# Shaping a minibinder for the Veg protein

The target is the bacterial Veg protein, or possibly one domain of it. Its site consists of β-strands with neighbouring loops and a stretch of helix.

Target sequence: MPTTIAQIKEKMEDQIGSKITLVAQTGRKRQTEHTGVLSELYPAVFVVDLEDADHSFDRVSYSYTDILTHTVEVEFL

Starting design, an 83-residue minibinder: SKEADEAAETILRRYKEDVRRMIARGEKMRGRRPVYQMESRALGVSFSIILTPKGNVRERFSGLSPRNRELFEELKSLVLQLR

Here is the predicted structure of the unmutated complex.
């Protein structure tokens, strides 16, 4: 994963519409793992569309800075 | 901070637009748990709205400016129309 905000945003721009896996640190010793489609990019944040087995419209968003600090980890599939 | 406020406002307005489109299409969330969520430890801002299968709303927020709290309440009101 890139090491600057600009490089992270460039990588994300290349991956719009792709499936990604992300792991977010949501609290003390707690993690949330999501798989979804990287759907939208904004100047400071991005949006992932999550899907479940039945059907659902889940929208989650995180900041690029959280990727830089490793609070959110992203794997491109 | 200004960056956090702008980011949260952007996402809140985007989520409101999404829900308005669902309302206009006559969609309902029966048997589903829609999640509208933003989380950023680095920006110090977070919120979520979950509509449970029974039609209850579970909500939380942290780090929202007064203006963004208003937008959050508006989003909640829109989500309730999907019950």
């Amino acid at each position: 994963m890139p090491t600057t905000i600009a490089q992270i945003k460039e990588k994300m721009e290349d991956q719009i519409g792709s499936k990604i896996t992300l792991v977010a640190q949501t609290g003390r010793k707690r993690q949330t793992e999501h798989t979804g489609v990287l759907s939208e990019l904004y100047p400071a944040v991005f949006v992932v569309d999550l899907e479940d087995a039945d059907h659902s419209f889940d929208r989650v968003s995180y900041s690029y800075t959280d990727i830089l600090t490793h609070t959110v980890e992203v794997e491109f599939l | 901070s200004k960056e956090a406020d702008e980011a949260a406002e952007t996402i809140l307005r985007r989520y409101k637009e999404d829900v308005r489109r669902m309302i206009a299409r006559g969609e309902k969330m029966r048997g589903r748990r829609p999640v509208y969520q933003m989380e950023s430890r680095a920006l110090g801002v977070s919120f979520s709205i979950i509509l449970t299968p029974k039609g209850n709303v579970r909500e939380r927020f942290s780090g929202l400016s007064p203006r963004n709290r208003e937008l959050f309440e508006e989003l909640k009101s829109l989500v309730l129309q999907l019950r």

The binder's first strand pairs with the target's backbone at Arg59 and Ser61, while its first helix lies across target Tyr42 and Val45. Every structure here, and every gain, loss or tie, is estimated by computation rather than measured.

Each round changes binder residues in the template, the best design so far.

## Round 1

What follows from serine in place of Ile11, which rests on target Tyr42, Val45 and Ser61, and asparagine in place of Met38, which grazes target Val45 and Ser61?

The modelled interface deteriorates sharply. No reliable binding arrangement emerges, probably because polar side chains make poor substitutes for hydrophobic ones near target Val45.

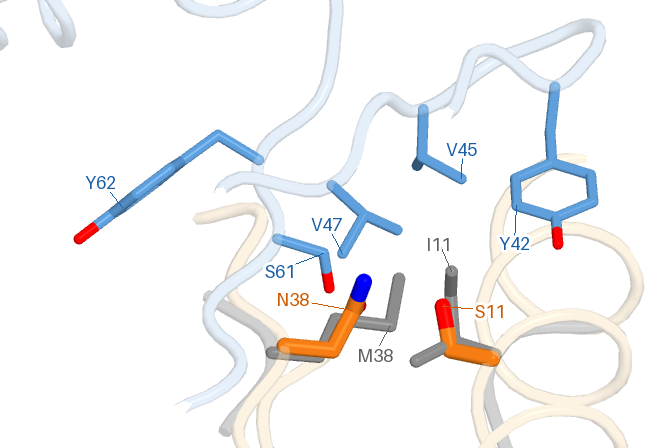
Serine in place of Ile11 and asparagine in place of Met38, overlaid on the earlier pose, with old side chains gray, new ones orange, and target residues including Tyr42, Val45 and Ser61 blue. In every panel, a dashed line is a polar contact in that particular model; the text goes by what most predictions agree on, which may be fewer bonds.

## Round 2

Binder Glu3 touches target Ala44, while Glu39 pairs with target Ser61 and contacts Tyr62. How do lysine in place of Glu3 and glutamine in place of Glu39 fare?

Predicted binding holds steady. Lys3 only brushes Ala44, and Gln39 keeps both contacts, as backbone pairing needs no side-chain charge.

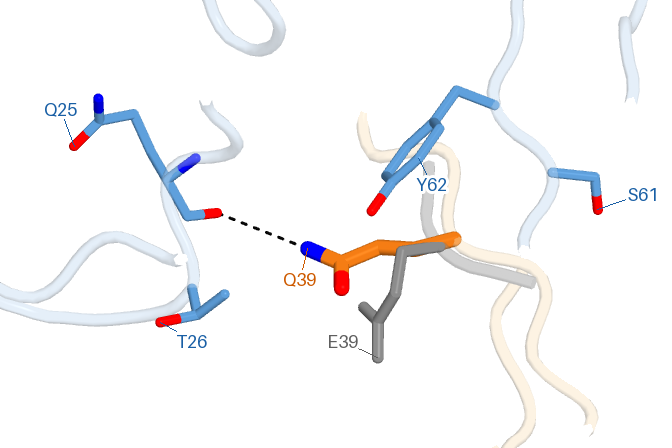
Glutamine in place of Glu39, near target Ser61 and Tyr62.

## Round 3

Binder Tyr15 lies against target Arg59 and hydrogen-bonds to Ser61; binder Ser40 hydrogen-bonds to target Ser63 and Asp66. What about glutamine in place of Tyr15 and alanine in place of Ser40?

Binding is far less likely, by the model, which finds no convincing complex. Losing the ring, the serine hydroxyl or both could be responsible.

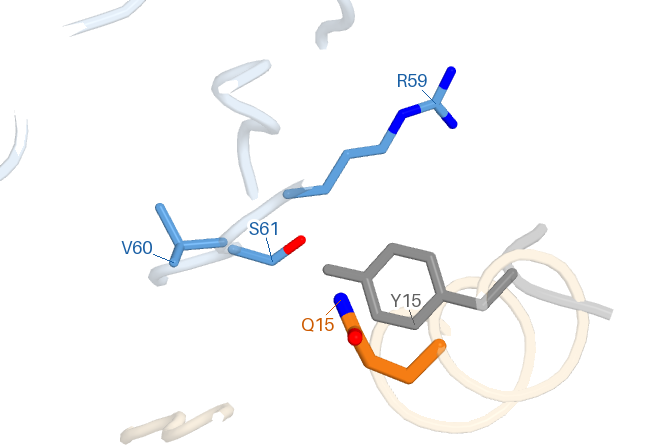
Glutamine in place of Tyr15, near target Arg59 and Ser61.

## Round 4

What happens with phenylalanine in place of Tyr15, the partner of target Arg59 and Ser61, and glutamate in place of Arg32, which touches and hydrogen-bonds to target His55?

The pair is expected to help and enters the template. Phe15 still lies against Arg59 without bonding to Ser61, suggesting the hydroxyl is dispensable. Glu32 scarcely reaches target Asp54 and His55. These contacts do not explain the gain.

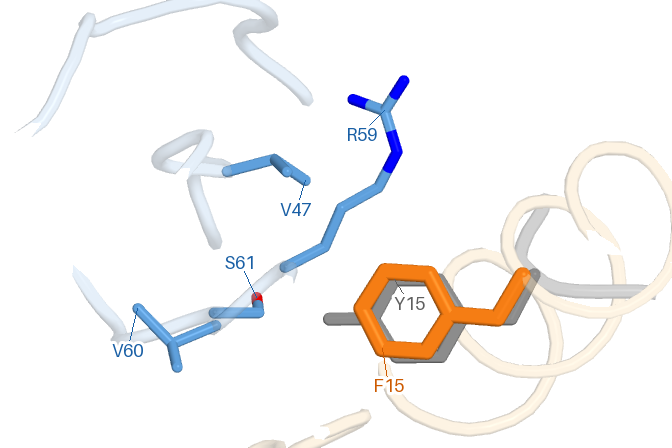
Phenylalanine in place of Tyr15, near target Val47, Arg59 and Ser61.

## Round 5

Binder Asp18 forms a salt bridge with target Arg59, and Ser40 bonds to target Ser63 and Asp66. What do tyrosine in place of Asp18 and arginine in place of Ser40 do?

They are expected to hurt badly, leaving the binder's placement uncertain. Tyrosine cannot form the salt bridge, and arginine may crowd the serine's niche.

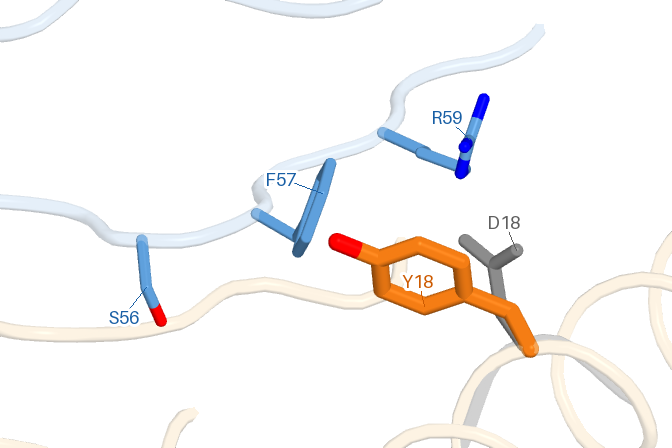
Tyrosine in place of Asp18, overlaid on the earlier pose near target Phe57 and Arg59.

## Round 6

How does the design respond to histidine in place of Ala7, which touches target Val45, and glutamate in place of Arg14, which salt-bridges target Glu40 near Arg59?

Predicted binding falls steeply, with no dependable pose. Histidine may be too bulky, and glutamate would probably repel Glu40.

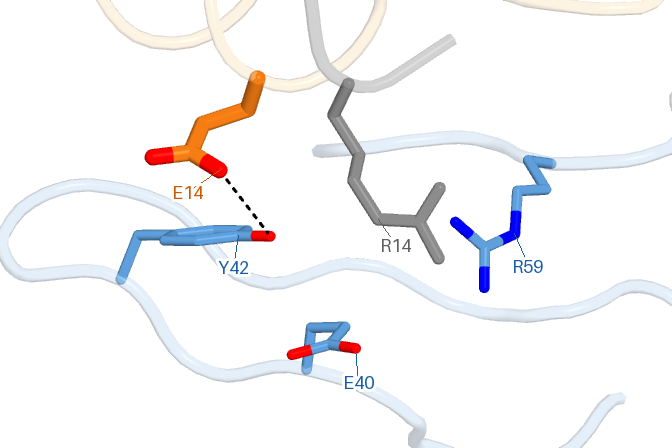
Glutamate in place of Arg14, near target Glu40, Tyr42 and Arg59.

## Round 7

Binder Arg33 leans on target His55 and hydrogen-bonds to it. What comes of asparagine in place of Arg33?

The modelled interface deteriorates. Asn33 makes a backbone hydrogen bond to His55 but loses the packing, plausibly because its side chain is shorter.

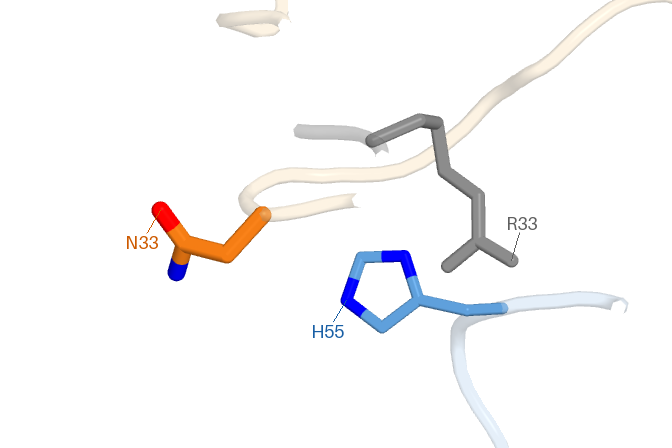
Asparagine in place of Arg33 near target His55, with the old binder overlaid on the new pose.

## Round 8

What results from tryptophan in place of Thr10, which meets target Tyr42, and leucine in place of Ser40, the partner of target Ser63 and Asp66?

By the model, this design is much less likely to bind and cannot be placed reliably. Leucine's side chain cannot replace serine's hydrogen bonds, although tryptophan's bulk could also be the cause.

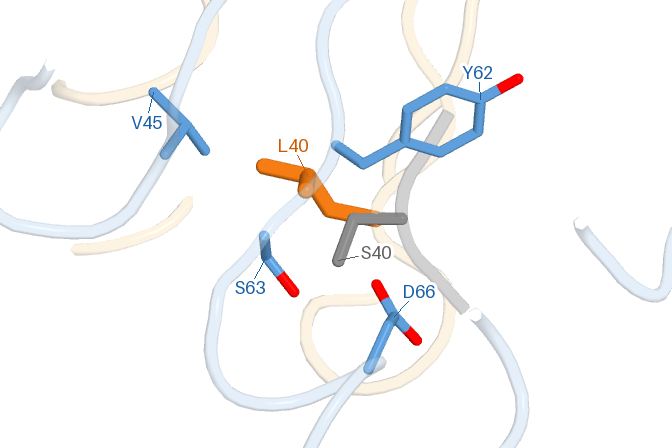
Leucine in place of Ser40, overlaid on the earlier pose near target Ser63 and Asp66.

## Round 9

Binder Met38 now rests on target Ser61, and Arg41 makes a backbone hydrogen bond to target Asp66. How do leucine in place of Met38 and glutamate in place of Arg41 compare?

The modelled interface improves, and both changes join the template. Both contacts persist, leaving the cause unclear; the less flexible leucine may settle more readily, but neither change is tested alone.

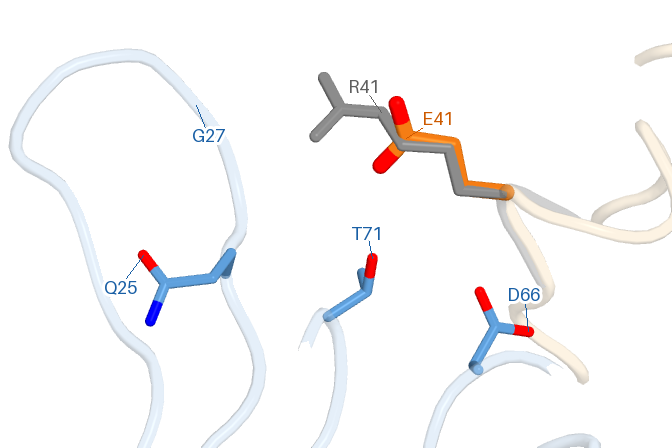
Glutamate in place of Arg41, near target Asp66 and Thr71.

## Round 10

Binder Pro34 hardly meets target Phe57 and Asp58. What does leucine in place of Pro34 do?

It is expected to help and is carried forward. Leu34 packs against Phe57, while binder Arg33 gains backbone pairing with target His55 and Phe57 and contact with Ser56. Binder Asp18 loses its packing on target Arg59 but keeps the salt bridge. Proline constrains the backbone, so removing it probably lets the strands pair further.

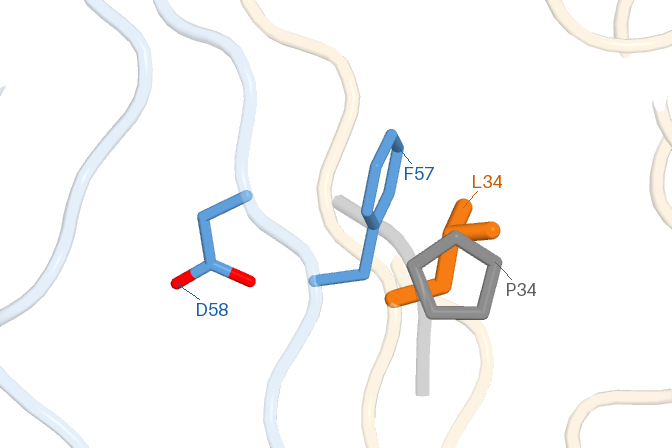
Leucine in place of Pro34, near target Phe57 and Asp58.

## Round 11

What about glutamate in place of Gln37, which pairs with target Arg59 and Ser61 and touches Val60?

The prediction is about level, so the template stays. All these contacts survive, presumably because the pairing uses backbone atoms and the side chains are similarly shaped.

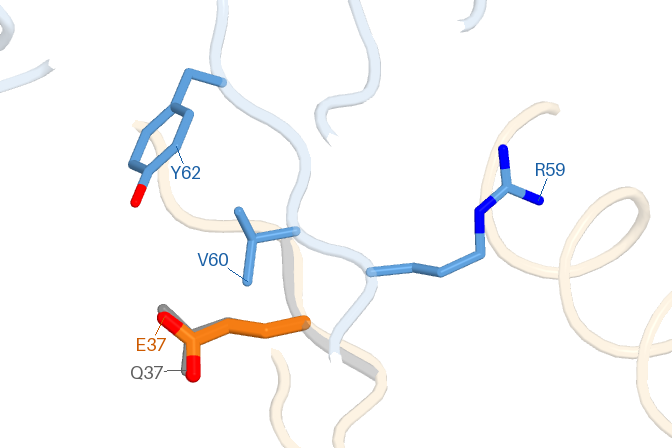
Glutamate in place of Gln37, near target Arg59, Val60 and Tyr62.

## Round 12

Binder Val35 pairs with target Phe57 and Arg59 and contacts Asp58; binder Leu38 touches target Ser61. What follows from arginine in place of Val35 and phenylalanine in place of Leu38?

Binding is about as likely, by the model, and neither is kept. Arg35 adds a salt bridge with Asp58, and Phe38 also reaches target Val45 and Tyr62. The binder's helix gains hydrogen bonds but loses some packing at Glu3, Ala7 and Ile11, so the effects may cancel.

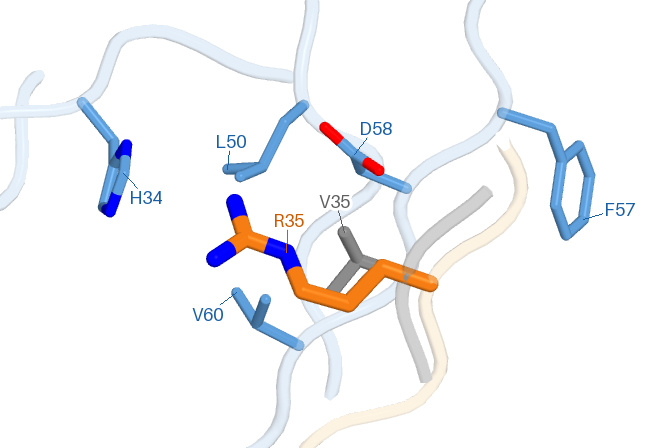
Arginine in place of Val35, near target Phe57, Asp58 and Val60.

## Round 13

What happens with serine in place of Arg14, the salt-bridge partner of target Glu40, and phenylalanine in place of Leu34, which lies on target Phe57?

The modelled interface deteriorates greatly. Phe34 still meets Phe57, while Ser14 hydrogen-bonds to target Glu40 and Tyr42. The lost salt bridge is the likelier cause, consistent with round 6, though neither round isolates it.

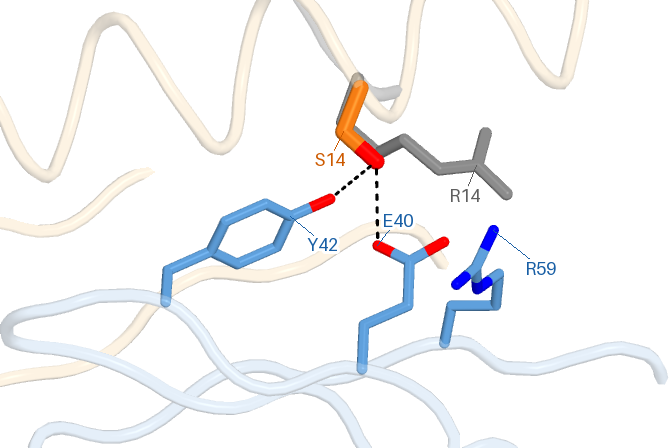
Serine in place of Arg14, near target Glu40, Tyr42 and Arg59.

## Round 14

Binder Tyr36 sits against target Phe57 and Arg59. How does arginine in place of Tyr36 fare?

Little difference is predicted, and the template stands. Arg36 keeps the Arg59 contact and hydrogen-bonds to the backbone of Phe57, perhaps offsetting some lost strand pairing at binder Arg33 and Val35.

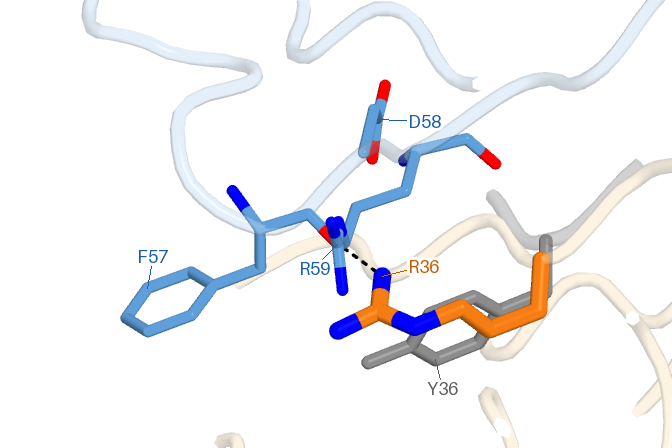
Arginine in place of Tyr36, near target Phe57 and Arg59.

## Round 15

What is the effect of lysine in place of Leu38, which contacts target Ser61?

This single change is expected to hurt severely. Lys38 still touches Ser61 and binder Glu41 reaches target Thr71, but binder Glu3, Ala7 and Met29 lose their packing on target Ala44, Val45 and Phe57, respectively. A charge in this partly hydrophobic spot probably disturbs how the binder sits.

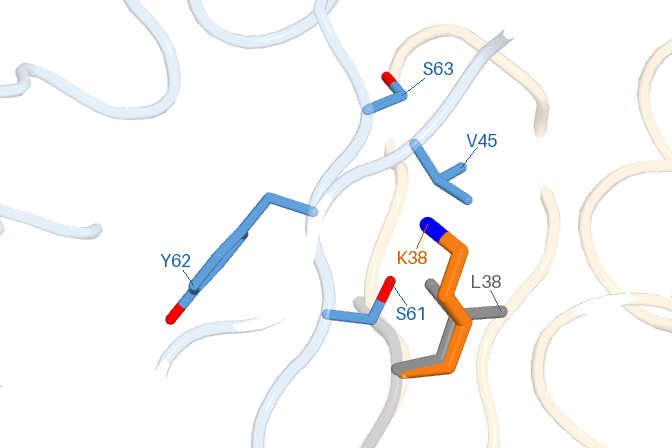
Lysine in place of Leu38, near target Val45 and Ser61.

## Round 16

Binder Ala7 and Thr10 touch target Val45 and Tyr42, respectively. What comes of leucine in place of Ala7 and valine in place of Thr10?

By the model, binding becomes far less likely. Both contacts remain, and Leu7 reaches target Ala44 as binder Glu3 loses it. Extra bulk at position 7 may displace the helix, as histidine might have, but valine's missing hydroxyl could also matter.

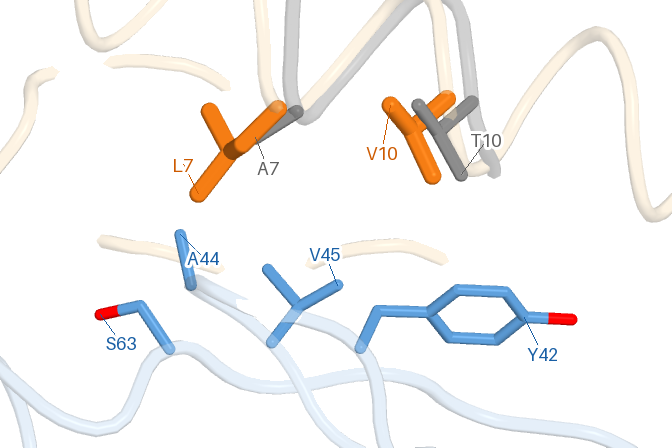
Leucine in place of Ala7 and valine in place of Thr10, near target Tyr42, Ala44 and Val45.

## Round 17

What about tyrosine in place of Glu41, a loop residue with a backbone hydrogen bond to target Asp66?

The modelled interface is essentially unchanged, and glutamate stays. Tyr41 makes the same bond, which apparently depends little on the side chain.

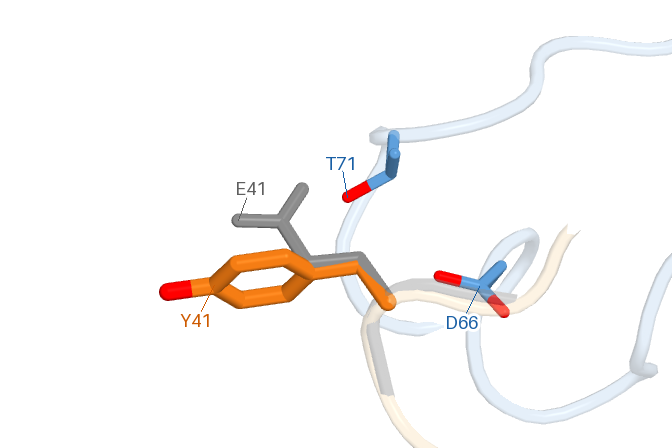
Tyrosine in place of Glu41, near target Asp66 and Thr71.

## Round 18

What results from methionine in place of Glu3, which touches target Ala44, and tyrosine in place of Met22, which touches target Phe57?

The expected effect is neutral, and neither is adopted. Both new residues merely skim their partners. Target Phe57 gains contact with binder Glu32 but loses Leu34 and Tyr36, suggesting its surroundings tolerate rearrangement.

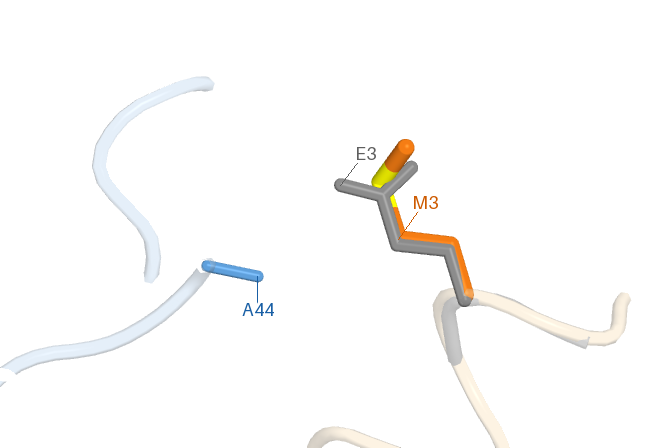
Methionine in place of Glu3, near target Ala44.

## The resulting design

The best design is the template from round 10, far more likely to bind than the start, by the model. It carries phenylalanine in place of Tyr15, glutamate in place of Arg32 and Arg41, and leucine in place of Pro34 and Met38.

Final sequence: SKEADEAAETILRRFKEDVRRMIARGEKMRGERLVYQLESEALGVSFSIILTPKGNVRERFSGLSPRNRELFEELKSLVLQLR

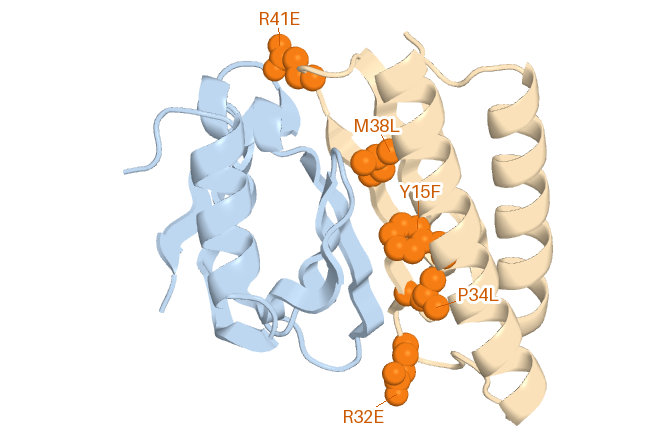
The whole final complex, with the target pale blue, the binder pale orange and side chains that differ from the start as orange spheres.

## What this target wants

The predictions favor a binder strand, positions 33 to 39, paired with the target's backbone from His55 to Ser61. They prefer arginine to asparagine at 33, leucine to proline at 34, and a hydrophobic residue at 38, where lysine is costly. Binder positions 35, 36, 37, 39 and 41 tolerate the alternatives tried.

On the binder's helix, they favor small Ala7, Thr10 and hydrophobic Ile11 over target Tyr42 and Val45, and an aromatic ring at 15 against target Arg59. Binder Arg14 and Asp18 complement the charges of target Glu40 and Arg59. Beyond the helix, small, polar Ser40 bonds to target Ser63 and Asp66. These preferences come from paired changes and are less certain, but the predictions argue against adding bulk at 7, making 11 polar, breaking either salt bridge or replacing Ser40.